User: The target is an NAD(P)-binding domain-containing protein from Talaromyces marneffei.

Target sequence: MPTPHYNSPHAIIITLVSVKGVVFDKQGTPFLTHVARNIAQSLKESTTASEKTKVVYMSAMGAGESFPNLNFLMRGLVKVTPLAKQFIDHKGAEDTLMALANEGGNDGNKVVATIVRLVMLTNGAEAEVEGLGENGEKASFMPKVSRASVARFMVDAALESEWDDKVAVIANVSSRGHWI

Starting minibinder: MEFDEEKRKELIKKIFKEFEKSKPDKKTKILLINSASDDDDDDHKEMLKLFLKILKKYPKTRVIRANFLD

The predicted pose of the binder on its target:
């Protein structure tokens, strides 16, 4: 049994990503969802104290209600590949963490969740980030965000309150200064 | 295998159990839970490096990389 909750962290950043089967275990089991459930259960057992714990979860645009806002090429790709299962798995994890946050409802056992839905990742420099709506309603055809920007955003979300209890599709702000 | 779920549960419990052993005055402020399978993919490693670079500036940060699929 977990013991004193005074050892609970202030913030937990969850980055469960892998390109070699971590997301899609061999049986197609909802891996991300199950890990999120285990974390949620441990937090319930650990956070009965008065201190707030913040959880920041790395998800993907395409999860849940953000799927229709993917461009048509990506929607088509998802339908013919295992990506559909991955997006469903991300949604299960998101729902688990958001349900935990909503269940508390007061400061005595409060968990605060931020769901960060990533768009196409790049290796560009850290740059300004904007939210594209909870479901990517404002997304361009192929929105992009650098890995450096994602890391900065998620650490900031863990330490600050702006994105508490929110779902964010994030992308780098376009700074192209185009004449048209 | 279905017992992969029990291994995940055990790993998560172990993470929080080890975390609970921390002395109160050394309480962790930021916990990063990252997949430990540490893929050969350079992009995944780059993301982790970027998190670690930022987190160096924050005392009482702990990074736990766990293999949730073995």
């Amino acid at each position: 049994m977990p013991t004193p909750h005074y050892n609970s962290p202030h913030a937990i950043i969850i980055t469960l990503v892998s390109v070699k089967g971590v997301v899609f275990d061999k049986q197609g089991t909802p891996f991300l969802t199950h890990v999120a459930r285990n974390i949620a259960q441990s937090l319930k057992e650990s956070t009965t104290a008065s201190e707030k714990t913040k959880v920041v979860y790395m998800s993907a645009m395409g999860a849940g209600e953000s799927f229709p806002n993917l461009n048509f090429l990506m929607r088509g790709l998802v339908k013919v590949t295992p990506l559909a299962k991955q997006f469903i798995d991300h949604k299960g994890a998101e729902d688990t963490l958001m349900a935990l946050a909503n269940e508390g409802g007061n400061d005595g056992n409060k968990v605060v969740a931020t769901i960060v839905r990533l768009v196409m990742l790049t290796n560009g420099a850290e740059a300004e980030v904007e939210g594209l709506g909870e479901n990517g309603e404002k997304a361009s055809f192929m929105p992009k965000v650098s890995r450096a920007s994602v890391a900065r955003f998620m650490v900031d979300a863990a330490l600050e309150s702006e994105w508490d209890d929110k779902v964010a599709v994030i992308a780098n702000v376009s700074s192209r200064g185009h004449w048209i | 295998m279905e017992f992969d779920e029990e291994k995940r549960k055990e790993l998560i419990k172990k993470i929080f159990k080890e975390f609970e052993k921390s002395k109160p005055d050394k309480k962790t402020k930021i916990l990063l839970i990252n997949s430990a399978s540490d893929d050969d993919d350079d992009d995944h490693k780059e993301m982790l490096k970027l998190f670690l670079k930022i987190l160096k500036k924050y005392p009482k940060t702990r990074v736990i990389r766990a293999n949730f699929l073995d």

All structures and binding changes here are computed, and none is confirmed by measurement.

The first mutant of the binder carries R8→T, N34→R and D38→E. What happens?

Expert: R8 rests on target V35, N34 hydrogen-bonds to target T15, and D38 makes no lasting contact. The mutant is predicted to bind better and becomes the reference. T8 meets target H34, R34 loses the hydrogen bonds, and binder F3 settles onto target V23, F24 and D25. That aromatic packing may explain the gain, though no single mutation can be credited.

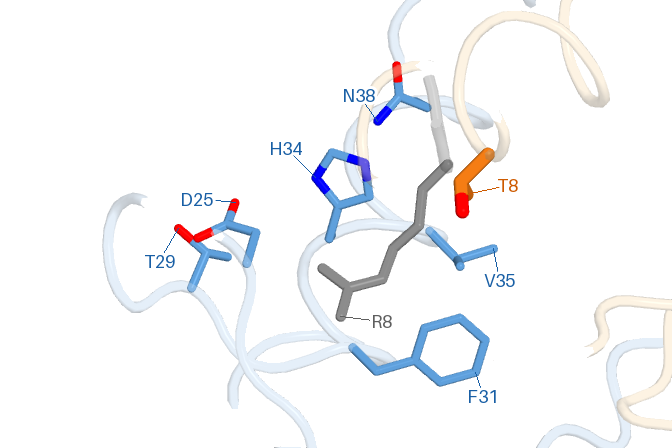
R8→T near target H34 and V35, with the old side chain gray, the new one orange and target residues blue. Throughout, dashed lines are the polar contacts of just the one model drawn; only those that persist from model to model count as bonds in the text.

User: What about F16→I, E20→F and K29→G?

Expert: In helix 1, F16 touches target P9, I12, S42 and L43, while E20 grazes the target. K29 pairs with the target's strand at H10 and A11. Predicted affinity holds level, so the reference stays. F20 reaches target H10, L43 and S46, but I16 and G29 lose contacts, perhaps cancelling the benefit.

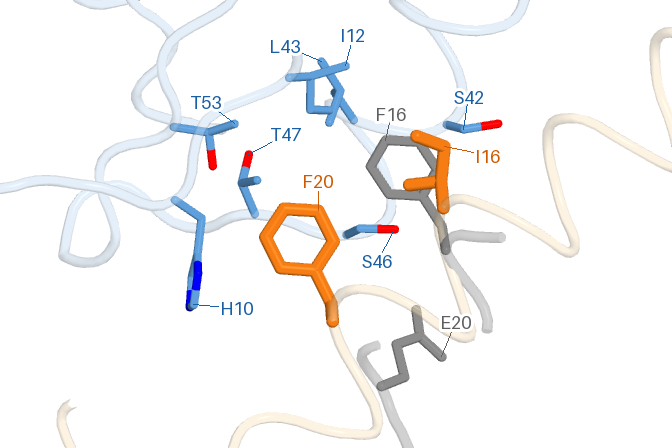
E20→F and F16→I near target H10, S42 and L43, with the old binder laid onto the new pose.

User: And F3→A, I54→V and L55→R?

Expert: F3 covers target V23 to D25, P30, F31 and H34. In helix 2, I54 touches target A151, R152 and V155, and L55 shares V155. The predicted loss is large. A3 only brushes target F31, V54 keeps just V155, and R55 disengages. Stripping hydrophobic cover from both patches is the likely cause.

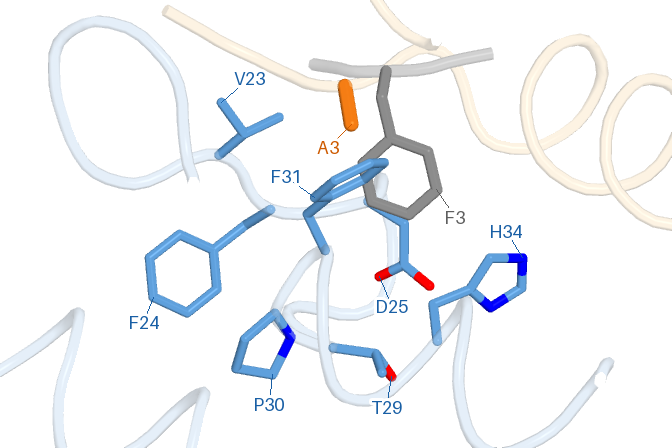
F3→A near target V23, F31 and H34.

User: How do E2→Q, L31→E and S35→E fare?

Expert: E2 skims target V23 to K26. L31 pairs its backbone with target A11 and I13 and lies against P9 and I12, while S35 hydrogen-bonds to the target's V17 backbone. Computed binding goes down sharply. The binder shifts, and none of the new residues holds a contact. Charges along this largely nonpolar strand pairing probably disrupt it.

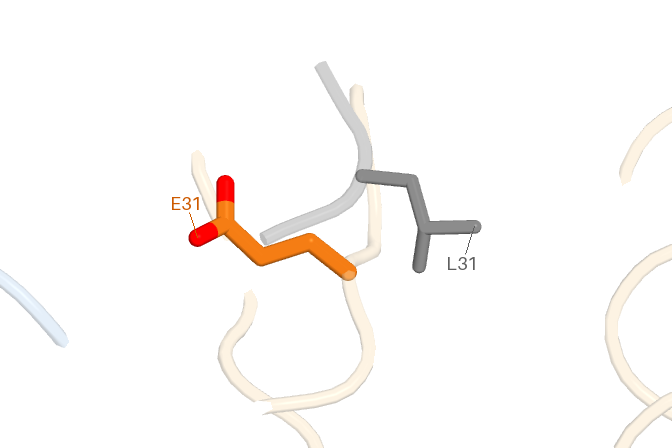
L31→E, with the old binder laid onto the new pose and no target residue close enough to draw.

User: What do F3→W, I30→R and F68→I do?

Expert: F3 and F68 share target F31, with F68 also on L16 and V35, and I30 sits on target I13. This mutant is predicted to bind far worse. W3 loses target V23 to D25, I68 keeps only V35, and R30 turns to target H10 and E51. Its new salt bridge apparently cannot offset the lost packing.

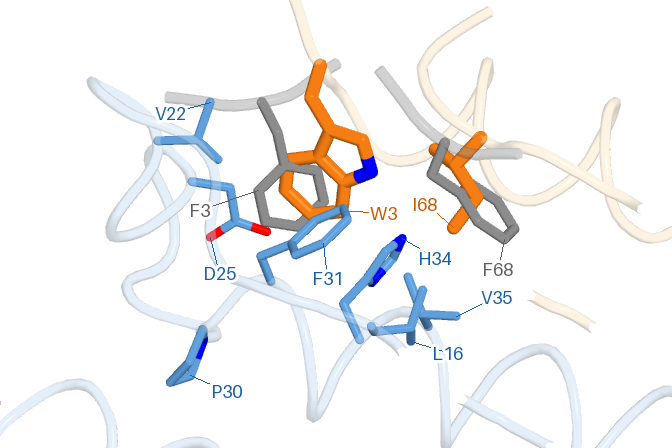
F3→W and F68→I near target L16, F31 and V35.

User: What about T28→I, K29→N and R34→P?

Expert: T28 and K29 lean on target H10, and R34 hardly reaches target T15 and L16. There is no predicted change to speak of. I28 still meets H10, P34 stays marginal, and N29 preserves the backbone pairing, which probably matters more than its side chain.

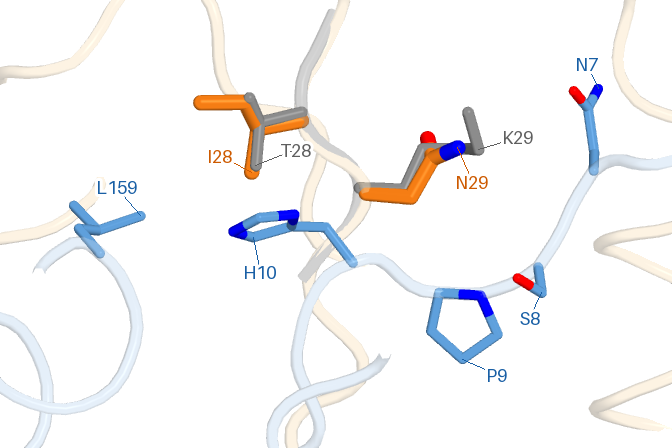
K29→N and T28→I near target P9 and H10.

User: And E5→N, I12→F and F68→M?

Expert: E5 lies near the like-charged target D25, binder I12 touches target V35, N38 and I39, and F68 covers target L16, F31 and V35. Computed binding stays about the same. N5 hydrogen-bonds to target N38, F12 moves toward target S42, and M68 loses F31. Relieved repulsion may balance lost packing, including binder F3's on target F24 and D25.

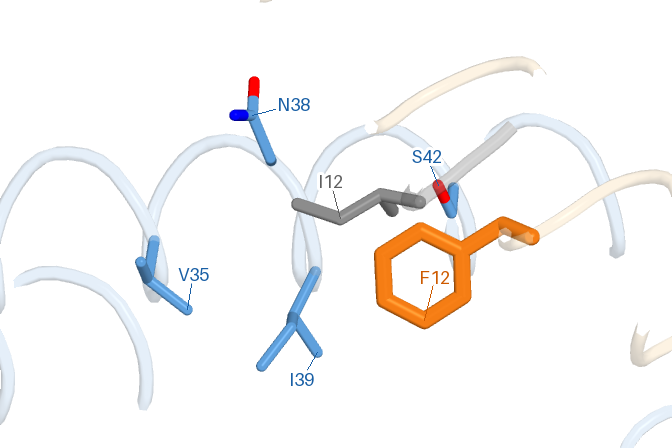
I12→F near target V35, N38, I39 and S42.

User: What does F68→I do alone?

Expert: It replaces the ring on target L16, F31 and V35. Predicted affinity rises, making this the reference. I68 keeps F31 and V35. A compact branched side chain may fit better, although the contacts do not show why. The earlier loss with F68→I therefore probably involves F3→W or I30→R.

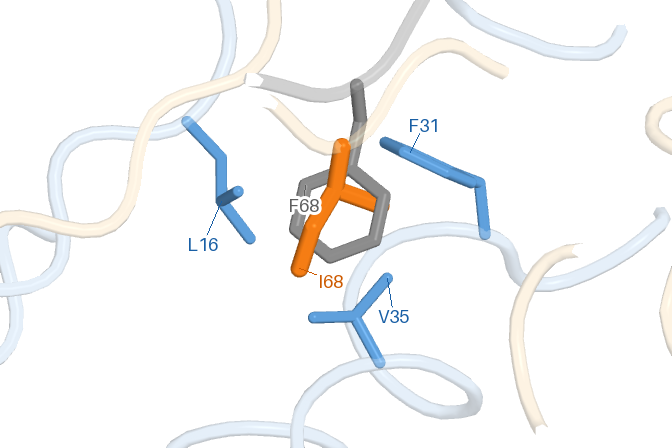
F68→I near target L16, F31 and V35.

User: How about E20→F, K23→R and H44→S?

Expert: All are peripheral: E20 grazes target N7 and S46, K23 target N7, and H44 target T15, V17 and S18. The result is a predicted gain and a new reference. F20 lies against target H10, L43 and S46, and binder F19 gains target H10 and I12. R23 and S44 make no stable contact. The aromatic cluster plausibly helps, now with F16 and K29 intact, but E20→F is not isolated.

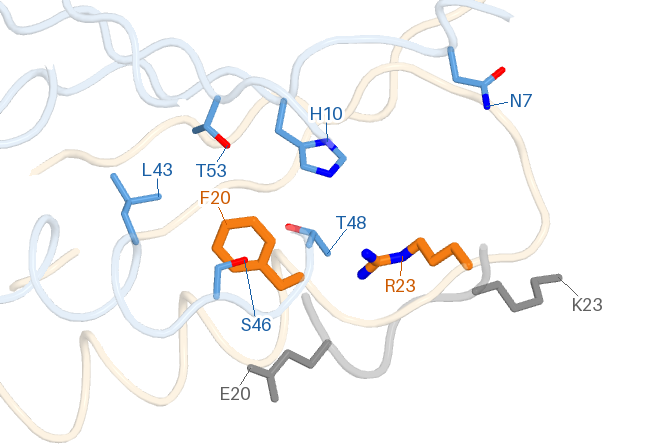
E20→F and K23→R near target N7, H10, L43 and S46.

User: What happens with D40→K, L48→A and D70→S?

Expert: None of the old residues holds on to the target. Predicted affinity is essentially unchanged. K40 and A48 stay clear, while S70 picks up target V19 as binder L69 loses V19 and F31, apparently an even trade.

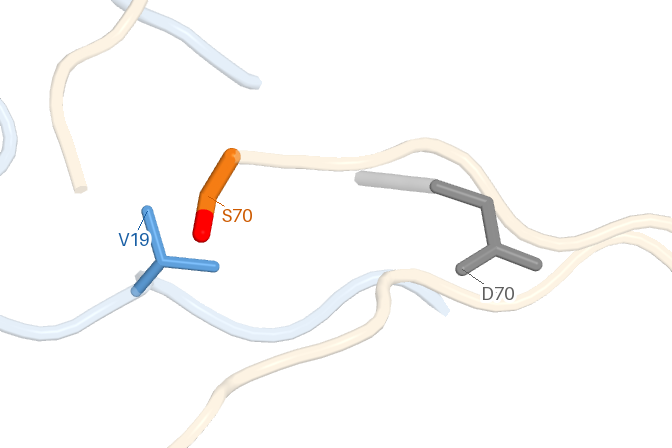
D70→S near target V19, with the old binder laid onto the new pose.

User: And E2→A, F3→Y and L31→Y?

Expert: E2 is free, F3 now touches target P30, F31 and H34, and L31 lies on target I12. The mutant is predicted to bind worse. A2 brushes target V23, and Y3 leaves its patch for V23 too. Y31 keeps the pairing, but binder I33 loses its hydrogen bond to target T15. Either tyrosine may be too bulky or polar for its site.

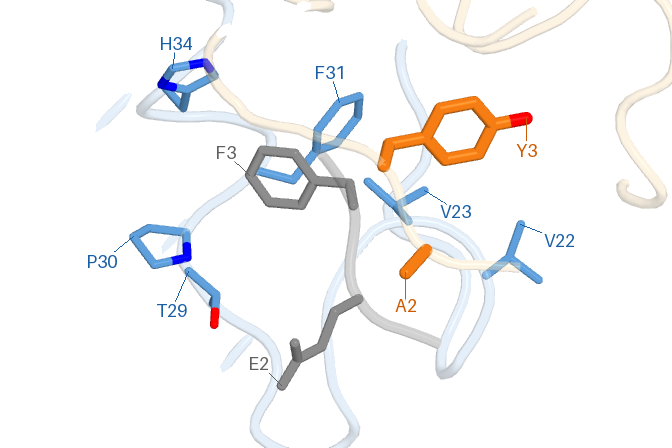
F3→Y and E2→A near target V23, F31 and H34.

User: What about K13→E, L31→I and F51→T?

Expert: K13 skims target S42, L31 pairs with the target's strand, and F51 spans target I13, T15, A151, M154 and V155. Computed binding hardly moves. E13 and I31 behave like their predecessors, while T51 only grazes the target's helix. Binder I30 gains target I13 and L159, perhaps compensating. The ring at 51 seems dispensable.

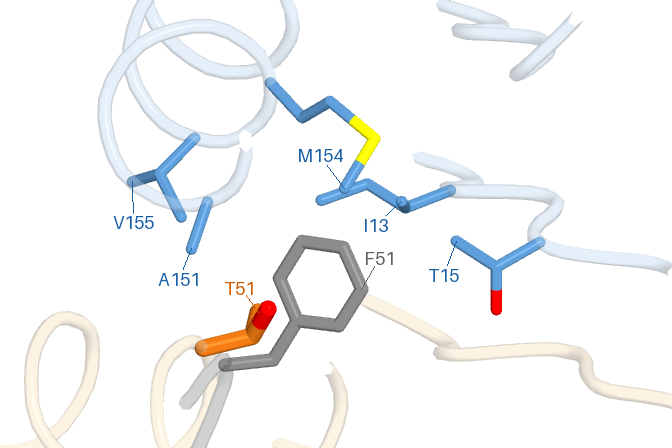
F51→T near target I13, A151, M154 and V155.

User: How do D43→E, M47→L and F51→I fare?

Expert: D43 forms a salt bridge with target R147, M47 touches target R147, V150 and A151, and F51 lies between the target's strand and helix. The prediction is a draw. E43 keeps the bridge, L47 holds V150 and A151, and I51 holds target I13 and A151. Conserving charge and hydrophobicity seems sufficient here.

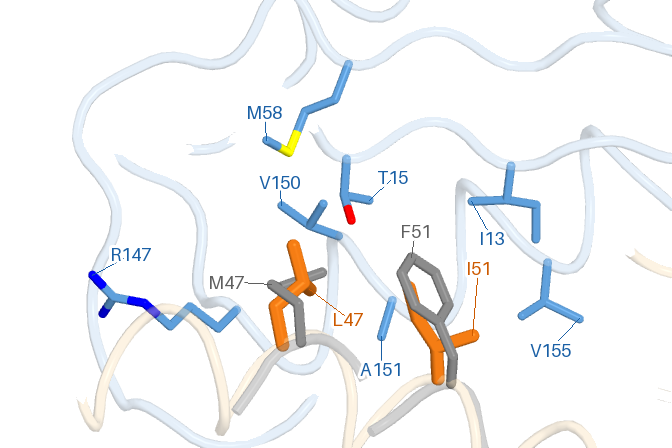
F51→I and M47→L near target I13, V150 and A151.

User: And M1→G, I30→V and D43→E?

Expert: M1 brushes target V19, V22 and V23, I30 brushes target A11, I13 and L159, and D43 pairs with target R147. Predicted affinity neither rises nor falls. G1 lets go, V30 sits on I13, and E43 retains the salt bridge, so little of importance seems to change.

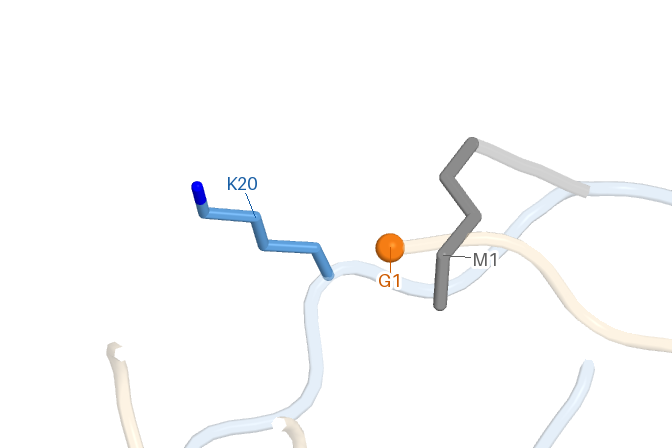
M1→G near target K20, with the old binder laid onto the new pose.

User: What do M1→V, F20→T and S35→M do?

Expert: M1 is marginal, F20 covers target H10, L43 and S46, and S35 touches target L16 and F31 while hydrogen-bonding to the V17 backbone. Computed binding goes down. V1 remains marginal, T20 abandons the patch, and M35 keeps the packing but has no hydroxyl for the bond. Losing the ring, the bond or both could be responsible.

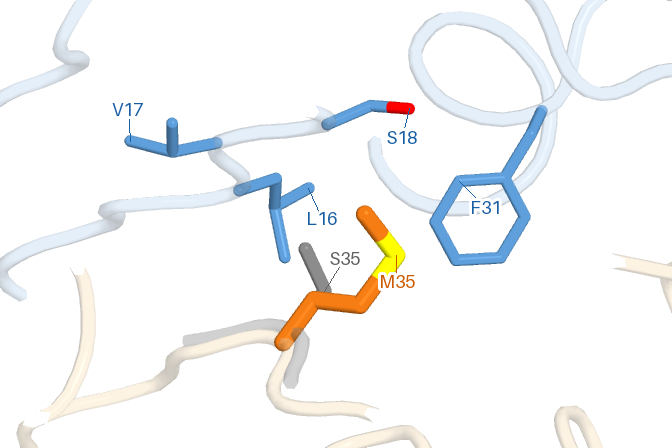
S35→M near target L16, V17 and F31.

User: What about F3→I, K9→Q and K26→R?

Expert: F3 rests on target P30, F31 and H34, K9 touches target N38, and binder K26 is free. The mutant is predicted to bind about as well as the reference. Q9 loosens from N38 and R26 stays free. I3 keeps F31 and H34 and adds target V23 to D25, suggesting that a sizeable aliphatic residue can replace the ring.

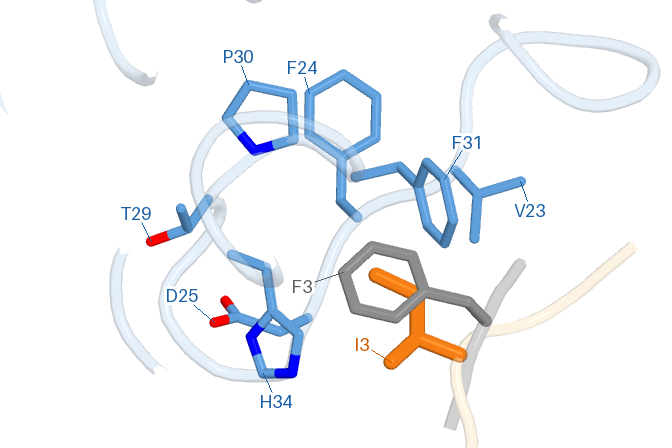
F3→I near target V23, F24, F31 and H34.

User: And E2→Q, L48→A and F51→I?

Expert: E2 and L48 have no lasting contacts, while F51 spans target I13, T15, A151, M154 and V155. Predicted affinity rises, and this becomes the reference. Q2 grazes target F24 to K26, A48 grazes T15, and I51 keeps all of F51's partners but T15. Removing a negative charge near target D25 and trimming helix 2 may ease the fit. Each mutation also appears in a mutant with no predicted gain, so context seems to matter.

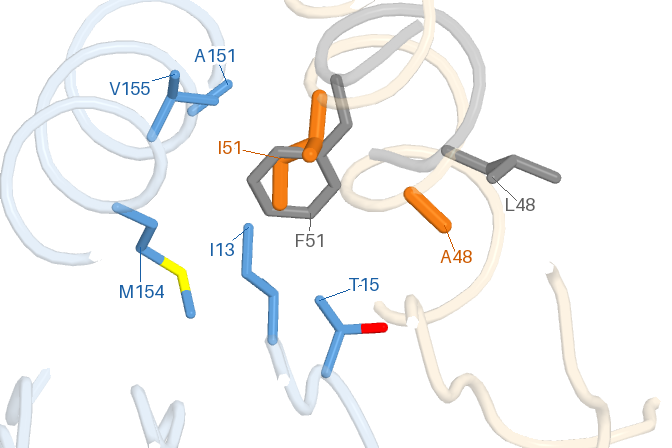
F51→I and L48→A near target I13, T15, A151 and V155.

User: Which design is best overall, and what does this target want?

Expert: That last mutant, which is predicted to bind far better than the start. It carries E2→Q, R8→T, E20→F, K23→R, N34→R, D38→E, H44→S, L48→A, F51→I and F68→I.

Final sequence: MQFDEEKTKELIKKIFKEFFKSRPDKKTKILLIRSASEDDDDDSKEMAKLILKILKKYPKTRVIRANILD

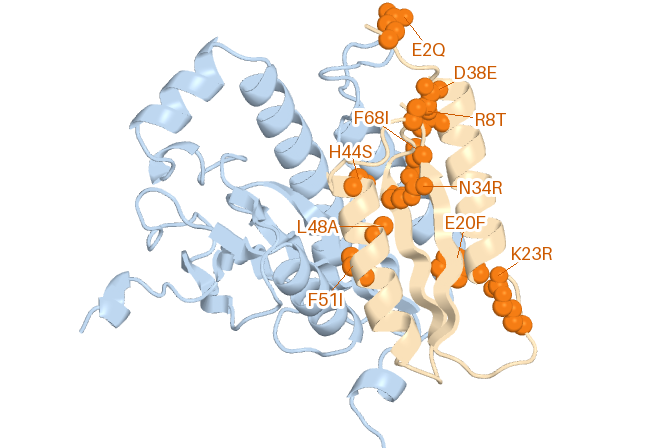
The final complex, with the target pale blue, the binder pale orange and side chains that differ from the start as orange spheres.

The predictions favor a binder strand at 29 to 33 paired with target P9 to T15, with aliphatic residues at 30, 31 and 33 and serine at 35 bonding to the V17 backbone. Binder I12, F16, F19 and F20 supply hydrophobic cover for target H10, I12 and the helix from V35 to S46. Around target F31, they favor phenylalanine or isoleucine at binder position 3 and isoleucine at 68.

Helix 2 suits an acid at 43 facing target R147, and nonpolar residues at 47, 51, 54 and 55 along target V150 to V155, though 51 tolerates threonine. Its S44 hydrogen-bonds to target T15 in the final model.

The changes to avoid, all seen only in combination, are charges at binder positions 30, 31, 35 or 55, alanine, tyrosine or tryptophan at 3, tyrosine at 31, and giving up F20 or S35.